User: My target is the oocyte ribonuclease of the bullfrog Aquarana catesbeiana, and my binder is an antibody Fv.

Target: QNWATFQQKHIINTPIINCNTIMDNNIYIVGGQCKRVNTFIISSATTVKAICTGVINMNVLSTTRFQLNTCTRTSITPRPCPYSSRTETNYICVKCENQYPVHFAGIGRCP

Starting Fv: VH: QVQLVQSGAEVKKPGASVKVSCKAFGYDPDHYDIHWVRQAPGQGLEWVGWIQFFNGVTNYAQKFQGRVTMTRDTSISTAYMELSRLRSDDTAVYYCARDDLYLEPLDIWGQGTMVTVSS VL: DIQMTQSPSSVSASVGDRVTIACRASESIYTNLNWYQQRPGKAPQLLIYAASSLQSGVPSRFSGSGSGTDFTLTINSLQPEDFATYYCQQLFSDAPTFGGGTKLEIK

This is the structural model for those sequences.
């Protein structure tokens, strides 16, 4: 996991998402299966990176809320897998390494 | 306190139906799925199905297709499992458990509901 | 369905012993393997998720390892409260399945 991969999987700059379409991509295949859940942060990479300012290696809960779109797999089928969509505005938890987000760890709380 | 609280024990005759409830406390149930798992006396754990709380989408084990219905009421943070056409081999403790879709599955379990099916 | 096979079905051990329980999946589940402890008369409790991640509040004497089809739960320095049945579970497919359980009896 690294910052480049985090951006690719989790950061978008448009507020409108079709989950079935966007999740039909090899980056959302985990262990031979459609990924169970993926949350998209509708924001700039700069704003999301700022969560990890001064943080070397820990999970951080954001101090501001983000516009989020979560795609949740509803069944396993031949691709494209069907996903439901949920939108919300909430805090996010990211794993920071060397001041960069590298892993999406949760919504509203850190594990 | 995060917990799942289930309805009380039920005694049923073959052919009847049972509806077990599972109420969530201390967390936002919309971010979790609810699984139902049963355990016959002296036996292992058997997955019955799950329901995605925020959207009501369900998936049932093949053996229960056509006999089980899972629903939820978002206004009272409660999930339900209804099993119809009961048989004596449906006698079991039925558990609900929450599933954190971000890889902390079945981290909180209800206390279980004994369902006894006897003639 | 993905079949989960646990071995042994039961084991007797003494306080202080190291105990190892095996779980085998009928096909690769990568690391999508959880372990649960069930004490008599109680609901199961999550011990380990994602094959090796220890759940919060679980004593460090519990550990998990494995990937693919072969997984192991290890209890170091067995304690009296560890008398329980242990289940593995895959959550790789839409239809999770459990192993048959391993009953741990303390001599």
């Amino acid at each position: 996991q690294n910052w480049a991969t985090f951006q690719q999987k989790h950061i978008i700059n448009t507020p409108i998402i079709n989950c079935n379409t966007i999740m039909d991509n090899n980056i959302y295949i985990v262990g031979g299966q459609c990924k169970r859940v993926n949350t998209f942060i509708i924001s700039s990479a700069t704003t999301v990176k700022a969560i990890c300012t001064g943080v070397i290696n820990m999970n951080v809960l954001s101090t501001t809320r983000f516009q989020l779109n979560t795609c949740t797999r509803t069944s396993i089928t031949p691709r494209p897998c069907p996903y439901s969509s949920r939108t919300e505005t909430n805090y996010i938890c990211v794993k920071c390494e060397n001041q960069y987000p590298v892993h999406f760890a949760g919504i509203g709380r850190c594990p | 306190q995060v917990q799942l609280v289930q309805s009380g024990a039920e005694v049923k005759k073959p052919g009847a139906s049972v509806k077990v409830s599972c109420k969530a406390f201390g967390y936002d149930p919309d971010h979790y799925d609810i699984h139902w798992v049963r355990q016959a006396p002296g036996q292992g754990l058997e997955w019955v199905g799950w329901i995605q709380f925020f959207n009501g989408v369900t998936n049932y084990a093949q053996k229960f297709q056509g006999r089980v219905t899972m629903t939820r009421d978002t206004s009272i943070s409660t999930a339900y499992m209804e099993l119809s056409r009961l048989r004596s081999d449906d006698t079991a403790v039925y558990y609900c458990a929450r599933d954190d879709l971000y890889l902390e599955p079945l981290d909180i379990w209800g206390q279980g509901t004994m369902v006894t099916v006897s003639s | 369905d993905i079949q989960m096979t646990q071995s042994p079905s039961s084991v007797s051990a003494s306080v202080g012993d190291r105990v190892t329980i095996a779980c085998r999946a009928s096909e690769s589940i990568y690391t999508n393997l959880n372990w649960y402890q069930q004490r008599p008369g109680k609901a199961p409790q999550l011990l380990i998720y994602a094959a090796s991640s220890l759940q919060s509040g679980v004593p460090s004497r519990f550990s998990g390892s494995g990937s693919g089809t072969d997984f192991t739960l290890t209890i170091n320095s067995l304690q009296p409260e560890d008398f329980a049945t242990y289940y593995c579970q895959q959550l790789f497919s839409d239809a999770p399945t459990f192993g048959g359980g391993t009953k741990l009896e303390i001599k």

Where is the binding site?

Model: It spans target strands carrying V37, R73, S84, R86, E88 and F104, and loops carrying G31 to Q33, R36 and T74 to I76. Numbering is sequential along each chain, without an antibody scheme. All structures and binding outcomes here are computed, not measured.

User: The first step is VL F92T, in CDR-L3, where phenylalanine rests against target Q33. Does it raise, lower or preserve binding?

Model: It is predicted to preserve it. Threonine only grazes target Q33 and I76, suggesting that the ring is dispensable. The parent sequence, meaning the best design so far, stays unchanged.

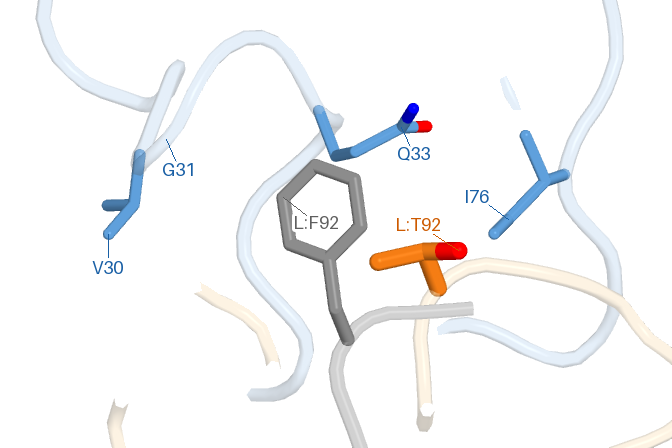
VL F92T, with the old side chain gray, the new one orange, and target V30, G31, Q33 and I76 blue. Dashes in these pictures mark polar contacts in a single prediction; a bond that most other predictions lack is treated as absent in the text.

User: VL D94 lies against target S75 and I76 and hydrogen-bonds to the I76 backbone. What is the expected effect of D94Y?

Model: It is expected to diminish binding and is dropped. Tyrosine lies along target R73 to I76, bonding to the R73 and T74 backbone instead. These contacts apparently cannot replace the aspartate's.

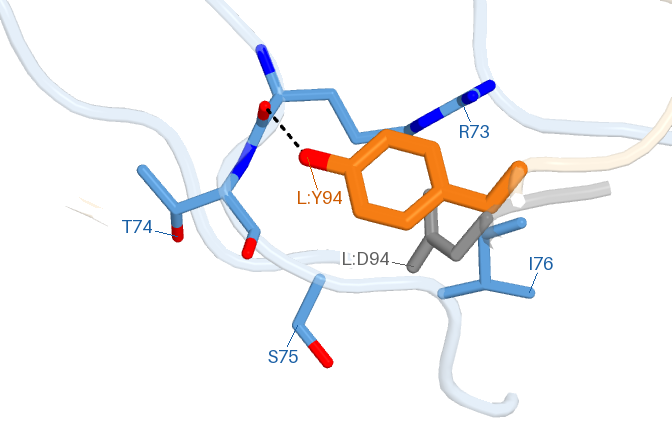
VL D94Y beside target R73 to I76.

User: VH V57, in CDR-H2, touches target T74. Does V57Y make the Fv stickier?

Model: No, it is modelled as about equally sticky, so valine stays. Tyrosine meets the same T74, and its extra bulk seems to add little.

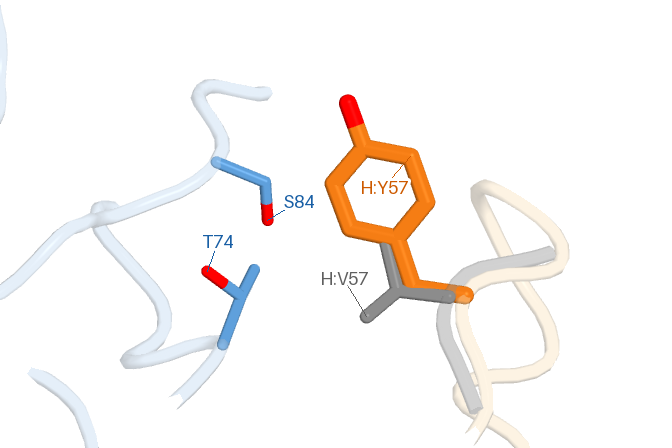
VH V57Y with target T74 and S84.

User: VH H31, in CDR-H1, hydrogen-bonds to target R86 and E88 and touches I107. Which binds more strongly, H31S or the parent sequence?

Model: The parent sequence is predicted to be slightly stronger and is retained. Serine keeps the bond to target R86 but is probably too short to reach E88 and I107.

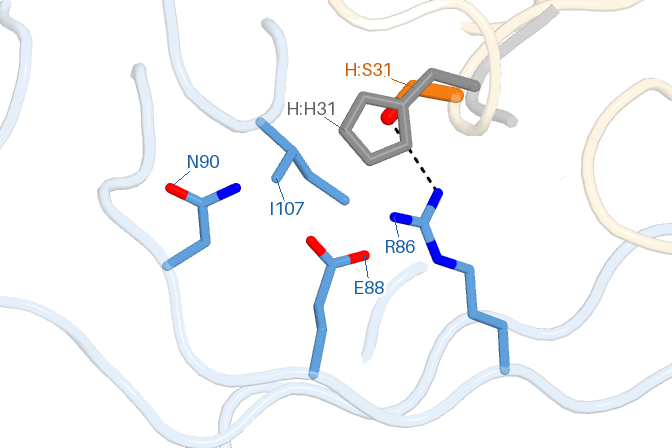
VH H31S with target R86, E88 and I107.

User: How does replacing that same histidine with arginine, VH H31R, alter recognition?

Model: Predicted recognition is essentially unchanged, and histidine stays. Arginine reaches target I107 and forms a salt bridge with E88, but repulsion from nearby R86 may cancel the benefit.

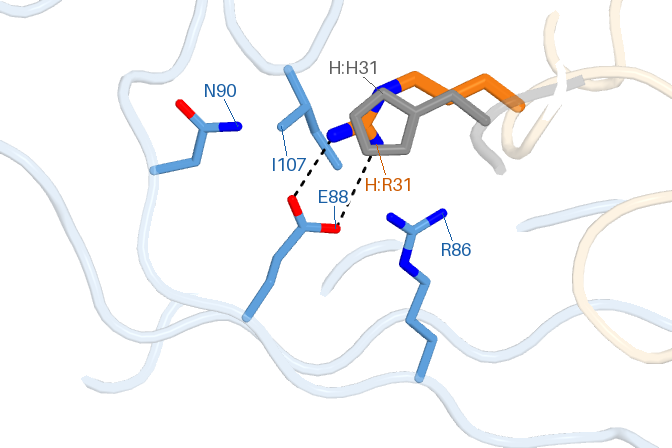
VH H31R with target R86, E88 and I107.

User: VH L101, in CDR-H3, sits against target V37. Does L101Y raise, lower or preserve binding?

Model: It preserves predicted binding, so leucine remains. Tyrosine touches target V37 and T72, while VH H31 loses its bond to target R86. Either side chain seems able to cover the nonpolar valine.

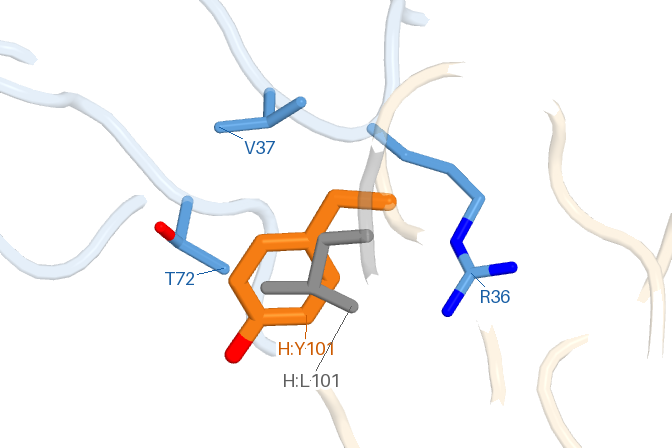
VH L101Y with target R36, V37 and T72.

User: Back at VL F92, against target Q33, what is the expected effect of F92Y?

Model: It is expected to enhance binding, and it enters the parent sequence. Tyrosine adds a hydroxyl but rests on Q33 as before, so the contacts do not explain the gain.

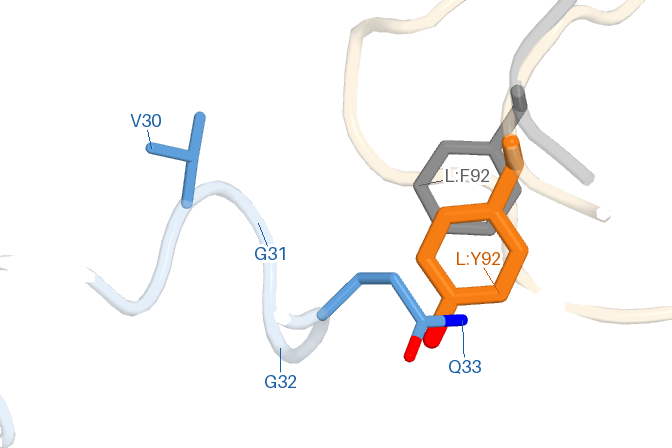
VL F92Y beside target V30 to Q33.

User: VH Y102, in CDR-H3, touches target V37 and F104 and hydrogen-bonds to T39. Does Y102I make the Fv stickier?

Model: Yes, slightly stickier in the prediction, and the replacement is carried forward. Of those contacts, isoleucine keeps only F104. A compact nonpolar side chain may suit this hydrophobic patch, and the T39 bond appears unnecessary.

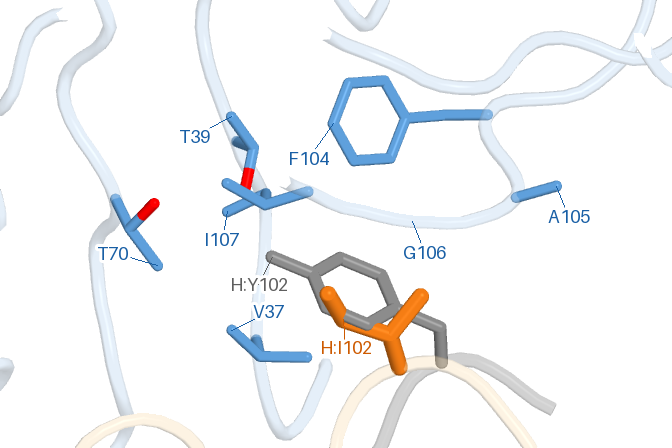
VH Y102I with target V37, T39 and F104.

User: VH E104, in the same loop, has no lasting target contact. How does E104D rank against the parent sequence?

Model: Their computed binding looks equivalent, so glutamate stays. Both the new aspartate and VH D33 form salt bridges with target R36. The cost of stripping water from these charges may offset their attraction.

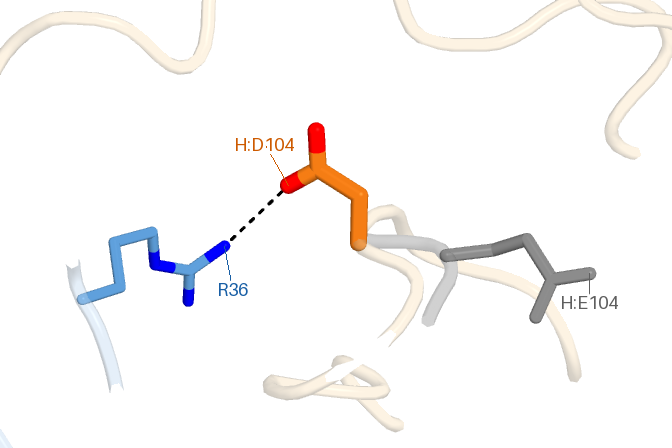
VH E104D with target R36.

User: VH N55, in CDR-H2, hydrogen-bonds to target S84. How does N55D alter recognition?

Model: Predicted recognition worsens greatly, and asparagine is kept. Aspartate hardly reaches S84, and VH V57 loses contact with target T74. The site probably favors a neutral amide, which can donate a hydrogen bond as a carboxylate cannot.

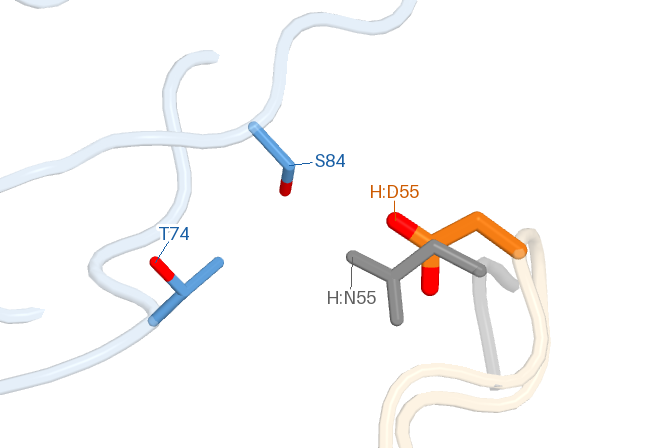
VH N55D with target T74 and S84.

User: VL Y92 now rests on target Q33 and bonds to it through its own backbone. Does the reversal Y92F raise, lower or preserve binding?

Model: It lowers predicted binding, so tyrosine stays. Phenylalanine keeps both interactions, while VH contacts with target R109 rearrange. This agrees with the earlier F92Y step, again without a clear local cause.

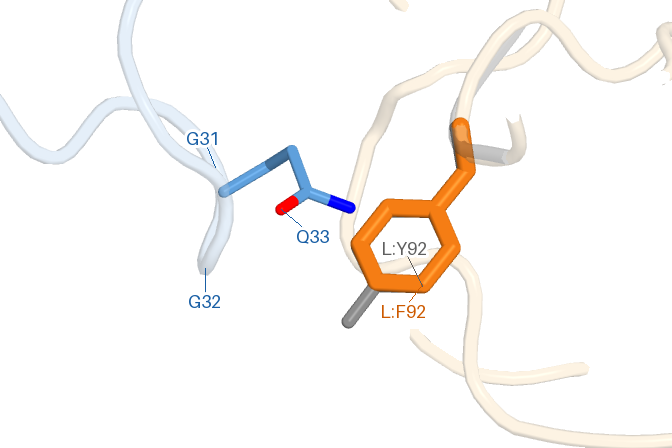
VL Y92F with target G31, G32 and Q33.

User: Neighbouring VL S93 just brushes target I76. What is the expected effect of S93Y?

Model: It is expected to diminish binding greatly and is discarded. The variant cannot be placed reliably on the target, so there are no contacts to interpret. One possibility is that the loop has no room for a ring here.

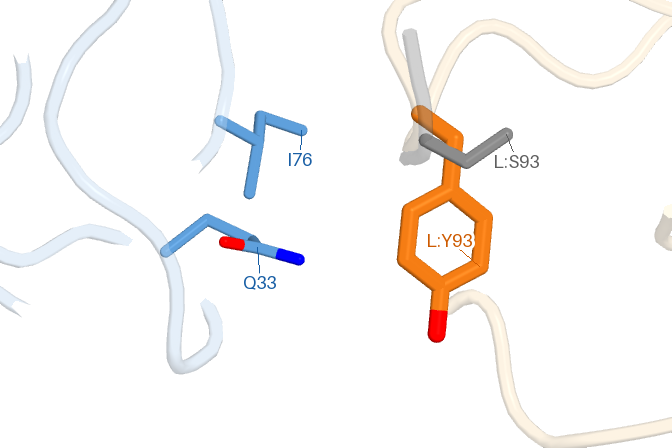
VL S93Y with target Q33 and I76.

User: VH P105, in CDR-H3, makes only glancing contact with target R36. Does P105N make the Fv stickier?

Model: Yes, it is modelled as far stickier and joins the parent sequence. Asparagine itself makes no persistent target contact. However, VH D33 gains a salt bridge with target R36, VH E104 settles against that arginine, and VL Y92 bonds to the target G31 backbone. Removing proline's backbone constraint may let the loop sit better. The D33 bridge alone is an unlikely explanation, since it also appears with E104D.

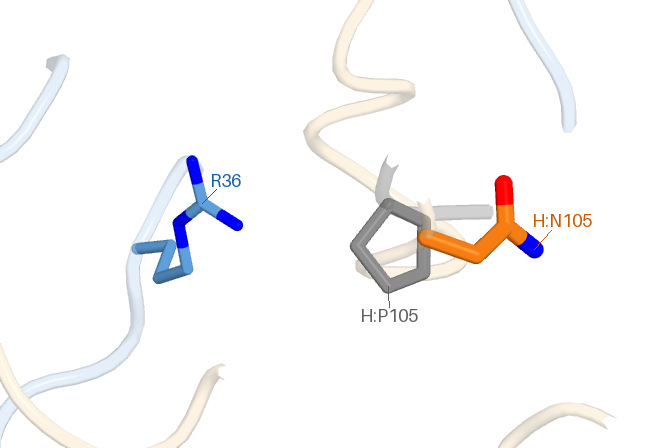
VH P105N with target R36.

User: With VL Y92 now bonded to the target G31 backbone and still against Q33, how does Y92F rank against the parent sequence?

Model: They look equivalent in predicted binding, and tyrosine remains. Phenylalanine loses the G31 bond but stays against Q33 and bonds to it through its own backbone, while VH E104 gains a salt bridge with target R36. The hydroxyl's value seems to depend on the surrounding sequence.

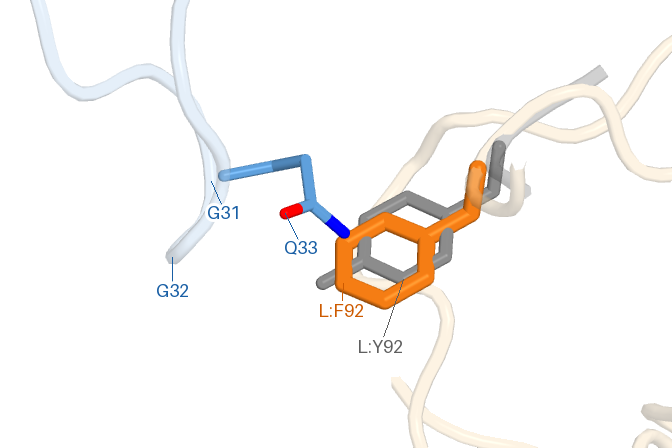
VL Y92F beside target G31 to Q33.

User: VL D94 now has a salt bridge with target R73, besides its S75 and I76 contacts. How does D94Y alter recognition here?

Model: Predicted recognition worsens greatly, so aspartate stays. Tyrosine lies along target T74 to I76 and bonds to the T74 backbone, but gives up the R73 bridge and the I76 backbone bond. Losing the charge pair may explain why the penalty is larger than before.

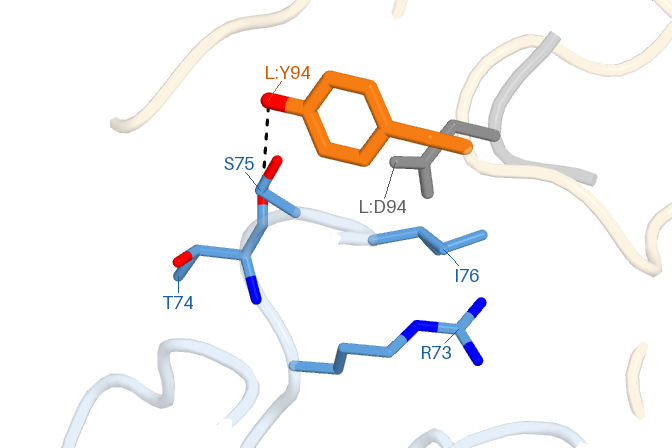
VL D94Y with target R73, T74, S75 and I76.

User: Which design is best overall?

Model: The one carrying VL F92Y, VH Y102I and VH P105N. It is predicted to bind far better than the starting Fv, and its interface is modelled with confidence.

Final Fv: VH: QVQLVQSGAEVKKPGASVKVSCKAFGYDPDHYDIHWVRQAPGQGLEWVGWIQFFNGVTNYAQKFQGRVTMTRDTSISTAYMELSRLRSDDTAVYYCARDDLILENLDIWGQGTMVTVSS VL: DIQMTQSPSSVSASVGDRVTIACRASESIYTNLNWYQQRPGKAPQLLIYAASSLQSGVPSRFSGSGSGTDFTLTINSLQPEDFATYYCQQLYSDAPTFGGGTKLEIK

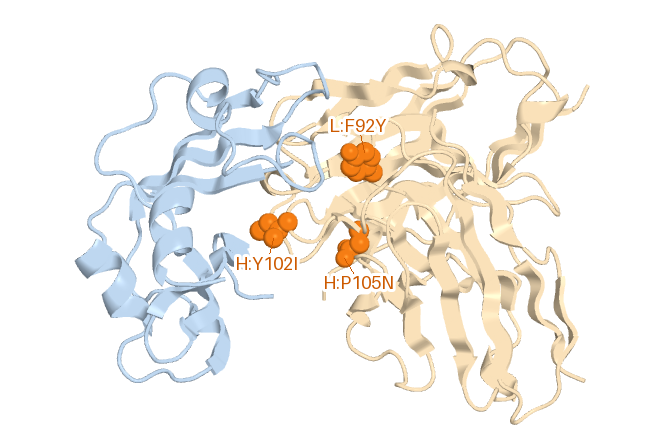
The final complex, with the target pale blue, the Fv pale orange and side chains that differ from the start as orange spheres.

User: What does this target want from a binder?

Model: The predictions favor a design with aspartates facing the target's arginines: VH D30 at R86, VH D33 and D99 at R36, and VL D94 at R73, though only D94 is probed by a replacement. They also favor a neutral amide at VH 55 for target S84 and, mildly, a side chain at VH 31 that reaches target E88 and I107.

Nonpolar contact comes from VH L101 on target V37 and VH I102 on target F104. At VL 92, against target Q33, tyrosine matches or beats phenylalanine. Asparagine is strongly preferred to proline at VH 105, probably through loop shape.

The predictions argue against tyrosine at VL 93 or 94 and aspartate at VH 55. Larger rings at VH 57 or 101 and new salt bridges from VH 31 or 104 bring no computed gain, so added bulk or contacts alone do not mark a better design.